The target is an electron transfer flavoprotein alpha/beta-subunit N-terminal domain-containing protein from an Acidimicrobiaceae bacterium.

Target sequence: MEITWDVIDSHAYQFRNIGVKADTSVLVLGDRSSEPSIRDVARLALQSIGAPVVEVLSTAAFSGETQYENFTTELVSSCFSSSDYVIDCTIEKLTRNLDLDSIERSGTQIFVEGENTWIPVGETAKHR

Starting minibinder: MRAELEKDRDYLEARLEAIRNGEPRPDDNRIYVEGLDIEANNPEIMERYLKRLIPVFDKELEKQ

Here is the predicted structure of the unmutated complex.
């Protein structure tokens, strides 16, 4: 994807509409094996708003089937709870494998990318 | 595996202490632990994340 000012402004507009401001902390989640330019666009859009950003790239599985995967999942959940918003840019939509109830209880809102649009993670279950 | 967890926990604690003492380094905004590459755009955010991650490591080490 080509990154232009129009694309950055479009994503910044969407982030503002969901409530992101300069005092809003945002976690951008990606995976290293499929680093799409959408992470870069999200980061630039958040920077234009002035919001504090943490970018987390994961090569770990979040299934929780092994002790290592459970530990990794707990680490990621701790990161999510430290942010006001999570922007899931992963190809596999890894946030769907997390304990969203615990994260929601902390006040964190989670959004997933769908073709240049940011969709609440609960709404992605409606898209077949 | 357990020795690696202790190294990671000690690494995170050292990074947190450096930020708190005002001793920034060129790579203070980025950490690598347990398959996670974490980059914050300022030290205050990194400090918040470190304070949340260290207890998770401590808890896992108690299981060992």
């Amino acid at each position: 994807m080509e990154i232009t000012w129009d694309v950055i402004d479009s994503h910044a507009y969407q982030f503002r509409n969901i409530g992101v401001k300069a005092d809003t902390s945002v976690l951008v989640l990606g995976d290293r094996s499929s680093e799409p330019s959408i992470r870069d666009v999200a980061r630039l859009a958040l920077q234009s708003i002035g919001a504090p950003v943490v970018e987390v790239l994961s090569t770990a599985a979040f299934s929780g089937e092994t002790q290592y995967e459970n530990f990794t999942t707990e680490l990621v959940s701790s990161c999510f709870s430290s942010s006001d918003y999570v922007i899931d840019c992963t190809i596999e939509k890894l946030t769907r494998n997390l304990d969203l109830d615990s994260i929601e209880r902390s006040g964190t809102q989670i959004f997933v990318e769908g073709e240049n649009t940011w969709i609440p993670v609960g709404e992605t279950a409606k898209h077949r | 595996m357990r020795a690696e967890l202790e190294k990671d926990r000690d690494y995170l604690e050292a990074r947190l202490e450096a930020i708190r003492n005002g001793e920034p380094r060129p790579d203070d905004n980025r950490i690598y632990v347990e398959g996670l590459d974490i980059e914050a755009n300022n030290p205050e955010i990194m400090e918040r994340y470190l304070k949340r991650l260290i207890p998770v490591f401590d808890k896992e080490l108690e299981k060992q």

All structures and binding outcomes described here are computed predictions, not measurements.

The first step is Glu34Ala + Ala40Lys + Tyr49Arg. On the target, Tyr68, Phe71 and Leu75 meet the glutamate, Val53 and Val54 graze the alanine, and Leu27, Val54, Cys79, Ser82 and Ser83 surround the tyrosine. Predicted affinity falls sharply, so the starting design remains the baseline, the best design so far. No reliable pose emerges to explain this, although positive charges beside nonpolar residues may contribute.

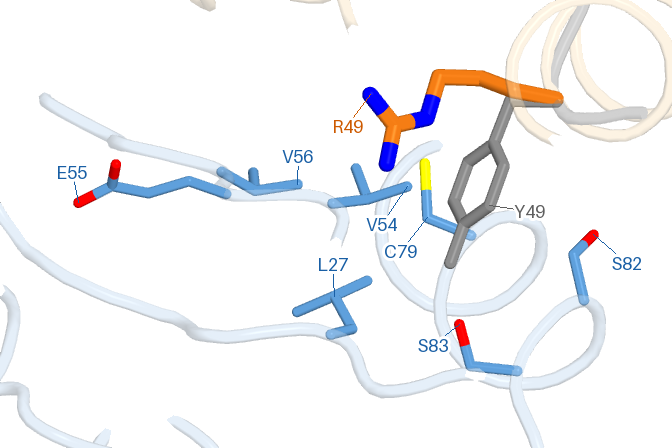
Tyr49Arg, overlaid on the baseline pose near target Val54 and Cys79, with the old side chain gray, the new one orange and target residues blue. Each close-up shows one of several predicted models, with close polar atoms joined by dashes; the text counts only contacts that most of the models share.

In Asn42Gln + Arg48Val + Arg52Leu, the original asparagine brushes target Pro52, while the arginines hydrogen-bond to target Ser25 and Ser78, respectively. Computed binding is about level, and the baseline stays. The glutamine rests against Pro52 and the leucine against Ser78, perhaps offsetting the lost hydrogen bonds.

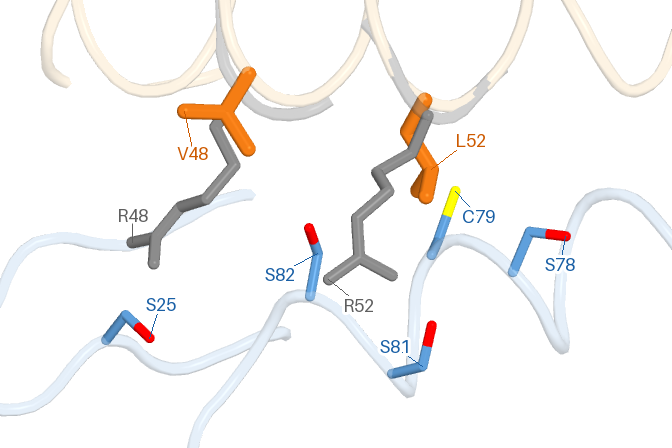
Arg52Leu + Arg48Val beside target Ser25, Ser78 and Ser82.

Phe57Trp + Glu60Gln alters the binder's second helix, where the phenylalanine contacts target Phe71 and Leu75, and the glutamate touches Phe71 and hydrogen-bonds to target Gln67. The modelled interface improves, making this the baseline. The nonpolar contacts persist without the Gln67 bond. A larger ring or less negative charge near target Glu74 could be responsible.

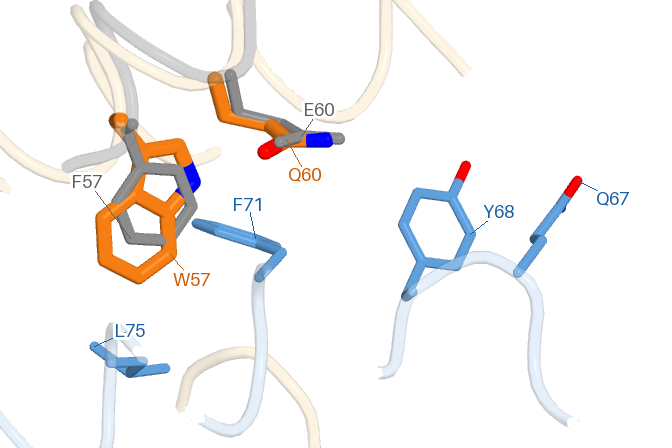
Phe57Trp + Glu60Gln with target Gln67, Phe71 and Leu75.

Next comes Met1Gln + Tyr32Pro + Tyr49Val. Binder Met1 grazes target Tyr68, binder Tyr32 hydrogen-bonds to target Thr59, and binder Tyr49 to target Cys79 and Ser83. The variant is predicted to bind worse and is dropped. Those contacts disappear, and the valine reaches only target Val54. Proline, which lacks a backbone hydrogen-bond donor, may unsettle the binder's first strand.

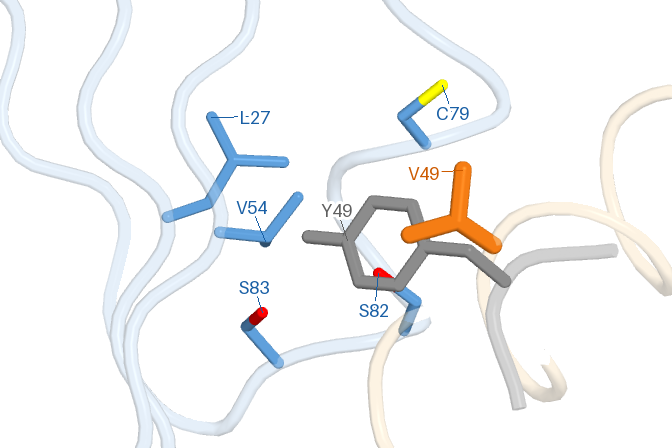
Tyr49Val near target Val54, Cys79 and Ser83.

Gly35Glu + Tyr49Val + Arg52Gly replaces the same tyrosine, plus residues whose backbones bond to target Thr59 and Ser78. Predicted affinity hardly moves, leaving the baseline in place. Both backbone bonds survive, and the glutamate adds a hydrogen bond to Thr59 and contact with target Ala60. Either these compensate or the tyrosine is dispensable.

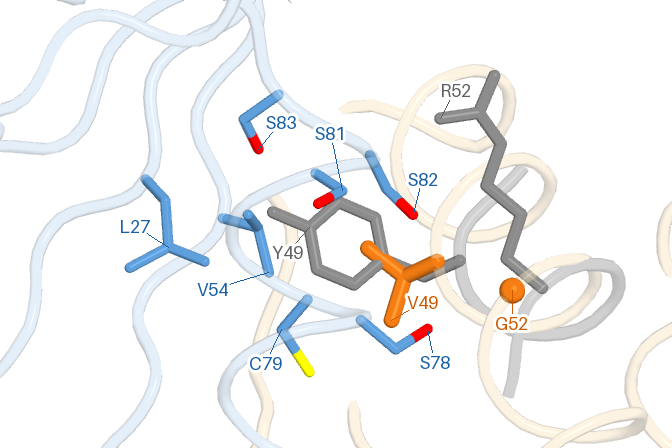
Tyr49Val + Arg52Gly with target Val54, Ser78 and Cys79.

Leu36Ile + Leu53Val changes leucines in the second strand and second helix. Both touch target Leu75, and the former also target Ser58. The modelled interaction gets much weaker, and neither substitution is kept. Both new residues still reach Leu75, and the isoleucine trades Ser58 for target Thr72, but the helix loses hydrogen bonds to target Ser78 and Cys79. Branching close to the backbone may disturb the fit.

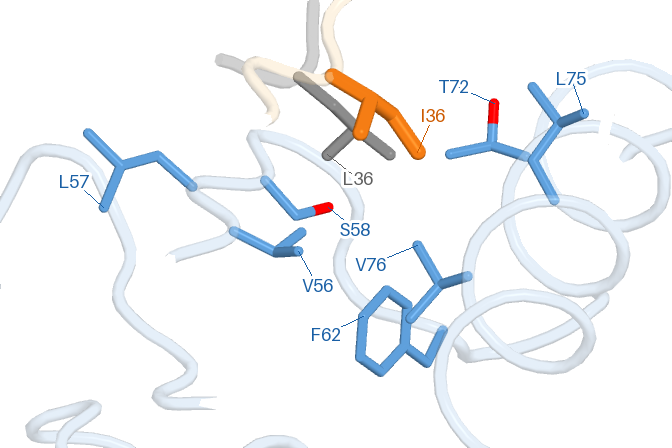
Leu36Ile among target Ser58, Thr72 and Leu75.

Ile38Asn + Tyr49Leu + Lys59Arg involves a strand residue lying against target Val56, the tyrosine beside target Cys79, and a lysine salt-bridged to target Glu74. Computed binding goes down steeply, so the baseline holds. With no dependable pose, the cause is uncertain, though a polar amide would be a poor partner for Val56.

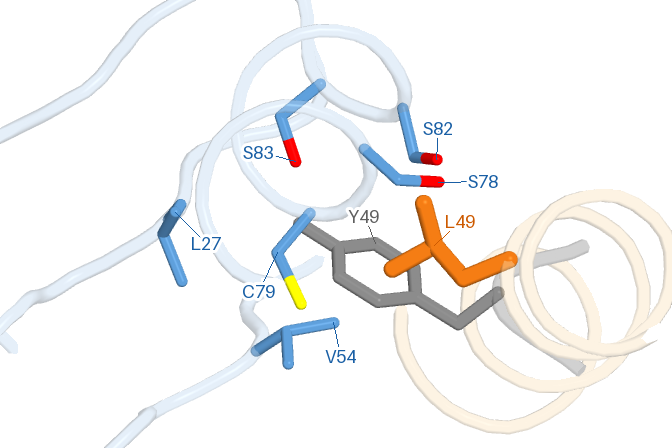
Tyr49Leu, overlaid on the baseline pose near target Val54 and Cys79.

Before Leu36Tyr + Ile38Val + Asn41Pro, the leucine contacts target Ser58 and Leu75, the isoleucine target Val56, and the asparagine hydrogen-bonds to target Val53. The modelled interface deteriorates, and the variant is discarded. The tyrosine meets target Leu75 and Val76, and the valine retains Val56. Proline loses the Val53 bonds, which may loosen the pairing between binder and target strands.

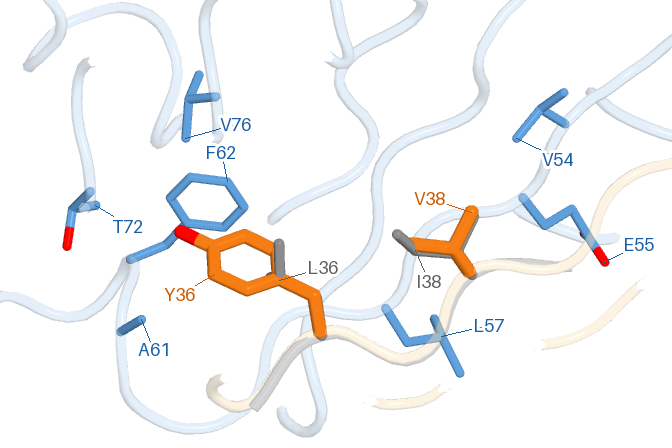
Leu36Tyr + Ile38Val near target Val54, Thr72 and Val76.

Gly35Ala + Leu36Met + Glu39Asp alters the same leucine and residues whose backbones pair with target Thr59 and Glu55. Predicted affinity falls, and the baseline stands. The pairing remains, while methionine keeps target Leu75 but loses target Ser58. Its flexible chain may fill this site less snugly.

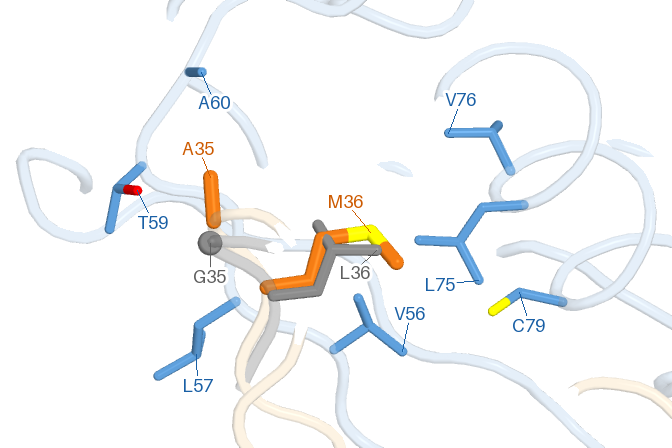
Leu36Met + Gly35Ala beside target Thr59, Leu75 and Val76.

Met1Trp + Asn41Tyr + Tyr49Trp enlarges residues that respectively skim target Tyr68, bond to target Val53, and bond to target Cys79 and Ser83. This design is predicted to bind worse and is set aside. Binder Trp1 has no steady partner, Tyr41 turns to target Arg43 and Glu55, and binder Trp49 occupies the old site without hydrogen bonds. Losing the Val53 pairing may again matter.

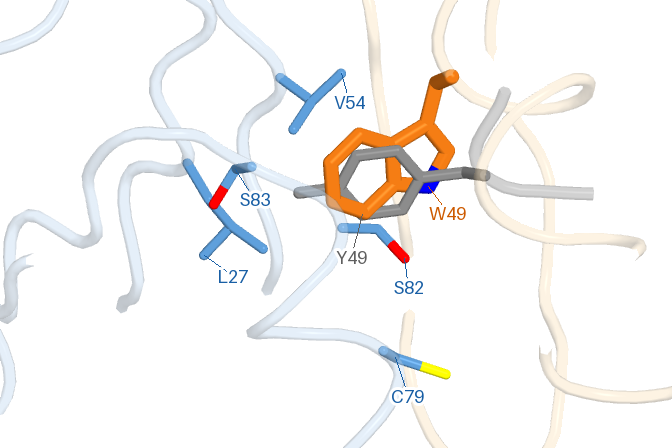
Tyr49Trp with target Leu27, Val54 and Ser83.

In Asp37Glu + Tyr49Val + Val56Gln, the outgoing aspartate pairs through its backbone with target Leu57, the tyrosine adjoins target Cys79, and the valine meets target Phe71 and Glu74. Computed binding is essentially unchanged, as is the baseline. The glutamate gains a salt bridge to target Arg32, while the glutamine shifts to target Leu75 and Ser78. Gains and losses may cancel.

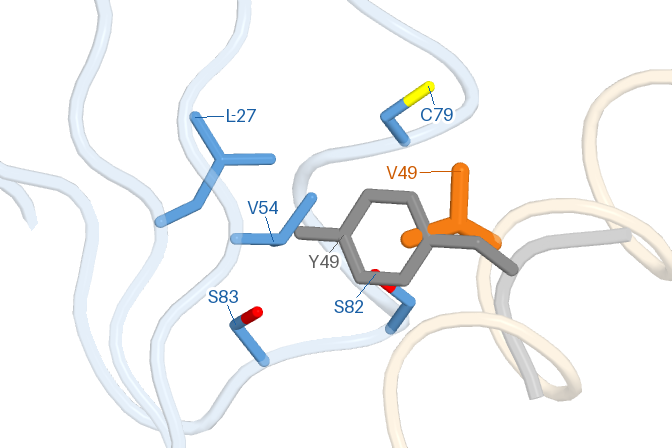
Tyr49Val beside target Leu27, Val54 and Cys79.

Tyr49Val + Trp57Tyr + Glu62Ala lies wholly in the second helix, replacing that tyrosine, the ring against target Phe71 and Leu75, and a glutamate without steady contact. The modelled interaction gets stronger, and all three substitutions join the baseline. Binder Tyr57 keeps the ring's partners, and binder Val49 and Ala40 touch target Val54. Smaller side chains may allow closer seating, but no single substitution can be credited.

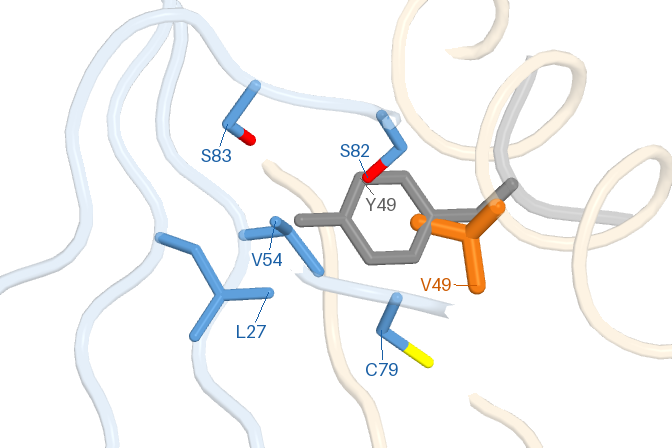
Tyr49Val with target Val54, Ser82 and Ser83.

Arg52Gly + Gln60Lys removes an arginine lying along target Ser78 and Ser81 and a glutamine against target Phe71. Predicted affinity stays about the same, so neither is adopted. Glycine's backbone bonds to Ser78 and lysine still meets Phe71, suggesting tolerant positions.

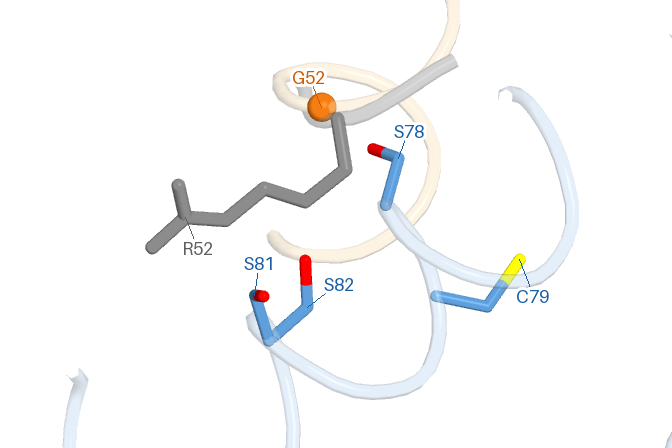
Arg52Gly near target Ser78 and Ser81.

Asp37His + Ile45Tyr + Arg52Gly changes that arginine, the strand residue paired with target Leu57, and a helix isoleucine touching target Pro52, Val53 and Val54. Computed binding goes up, giving a new baseline. The tyrosine additionally reaches target Ser25, Val26 and Ser83, hydrogen-bonding to Ser83 and the target backbone at Val26 and Leu27. Histidine preserves the pairing, and glycine bonds to target Ser78. A ring tipped with a hydroxyl plausibly suits this partly polar site, though its effect is not isolated.

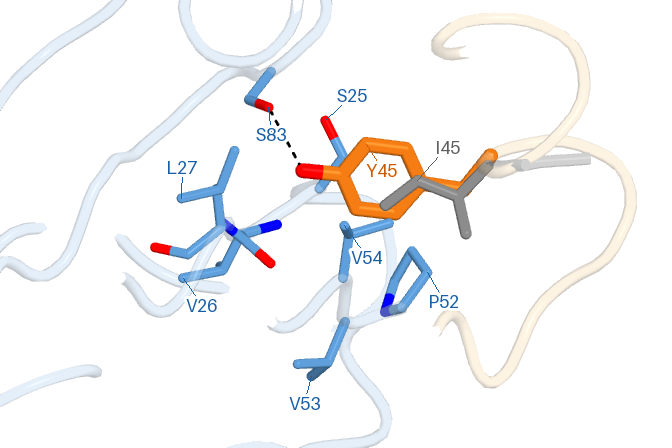
Ile45Tyr among target Val26, Leu27, Pro52 and Ser83.

In Glu34Tyr + Leu36His, the loop glutamate starts against target Phe71 and Leu75, and the leucine against target Ser58, Thr72, Leu75 and Val76. The modelled interface deteriorates, and the baseline is retained. The tyrosine nevertheless adds target Tyr68 and Thr72, and histidine hydrogen-bonds to Ser58. Burying a polar ring may cost more than these contacts return.

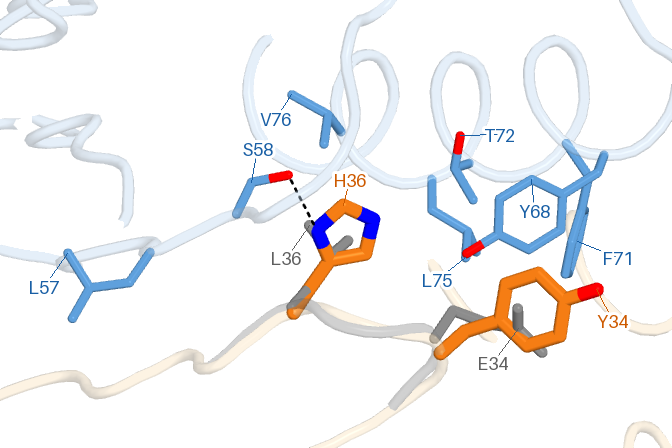
Leu36His + Glu34Tyr with target Ser58, Tyr68 and Leu75.

Asp27Glu + Lys63Arg affects a loop and the end of the second helix, where neither residue steadily touches the target. Predicted affinity rises, and both substitutions carry forward. The glutamate still has no steady partner, whereas the arginine forms a salt bridge with target Glu74. Arginine's longer reach is a plausible explanation, although it is not tested alone.

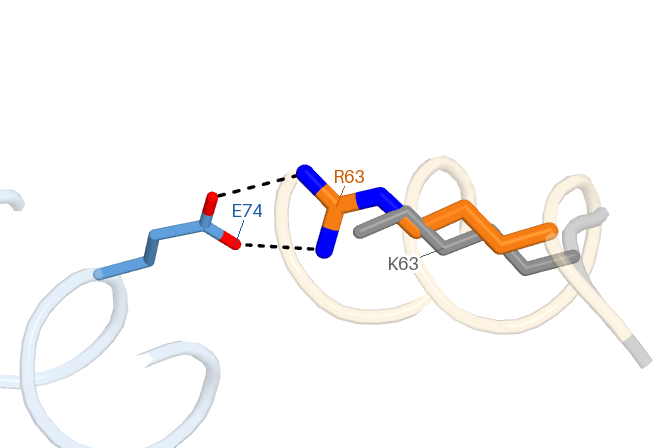
Lys63Arg and target Glu74.

Glu34Gly + Gln64Met replaces the glutamate resting on target Phe71 and Leu75 and a terminal residue with no lasting contact. Computed binding goes down, and the pair is dropped. Glycine exchanges those contacts for a backbone bond to target Thr72, while methionine stays unengaged. Reduced coverage or a looser loop may be responsible.

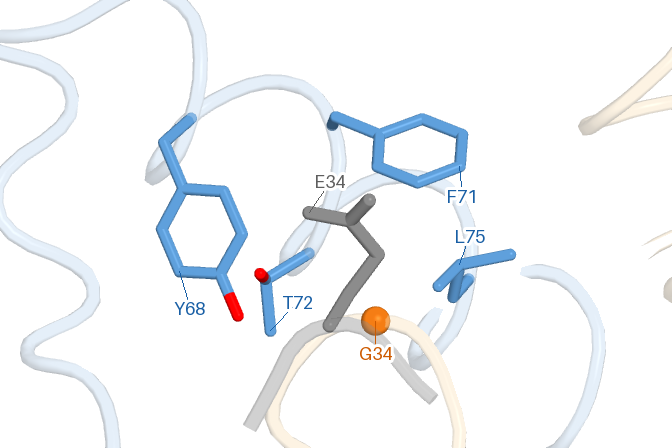
Glu34Gly near target Phe71, Thr72 and Leu75.

Tyr45Leu + Leu53His + Tyr57Trp changes the tyrosine bonded to target Val26, Leu27 and Ser83, the leucine against target Leu75 and Cys79, and the ring beside target Phe71. The modelled interaction gets far weaker, leaving the baseline intact. Binder Leu45 lacks those hydrogen bonds, His53 bonds to the backbone of target Leu75, and tryptophan keeps the ring's contacts. The missing hydroxyl and a polar histidine in nonpolar surroundings may both contribute.

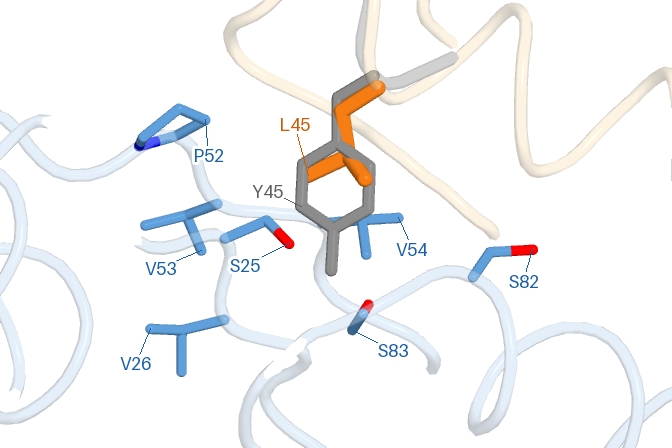
Tyr45Leu with target Val26, Pro52 and Ser83.

The best design overall is predicted to bind far better than the start and carries Asp27Glu + Asp37His + Ile45Tyr + Tyr49Val + Arg52Gly + Phe57Tyr + Glu60Gln + Glu62Ala + Lys63Arg.

Final sequence: MRAELEKDRDYLEARLEAIRNGEPRPEDNRIYVEGLHIEANNPEYMERVLKGLIPVYDKQLARQ

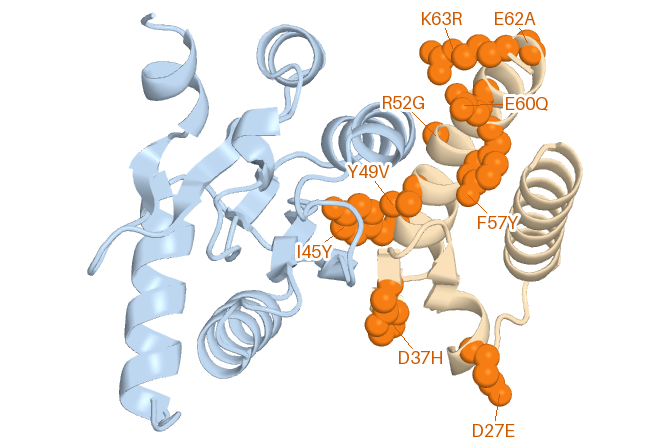
The final complex, with the target pale blue, the binder pale orange and side chains that differ from the start as orange spheres.

For this target, the predictions favor a binder whose backbone at positions 35, 37, 39 and 41 pairs with target Thr59, Leu57, Glu55 and Val53. Alongside it, they favor leucines at binder positions 36 and 53 against target Leu75, isoleucine at 38 against target Val56, and an aromatic ring at 57 against target Phe71. Binder Tyr45 suits the polar groups around target Val26 and Ser83, and binder Lys59 and Arg63 complement target Glu74. Binder positions 49 and 52 can be small.

Because substitutions come in groups, the cautions are inferences: in the binder, avoid replacing Leu36, putting polar residues at 38 or 53, breaking the Asn41 hydrogen bonds, or exchanging Glu34 for a tiny or aromatic residue.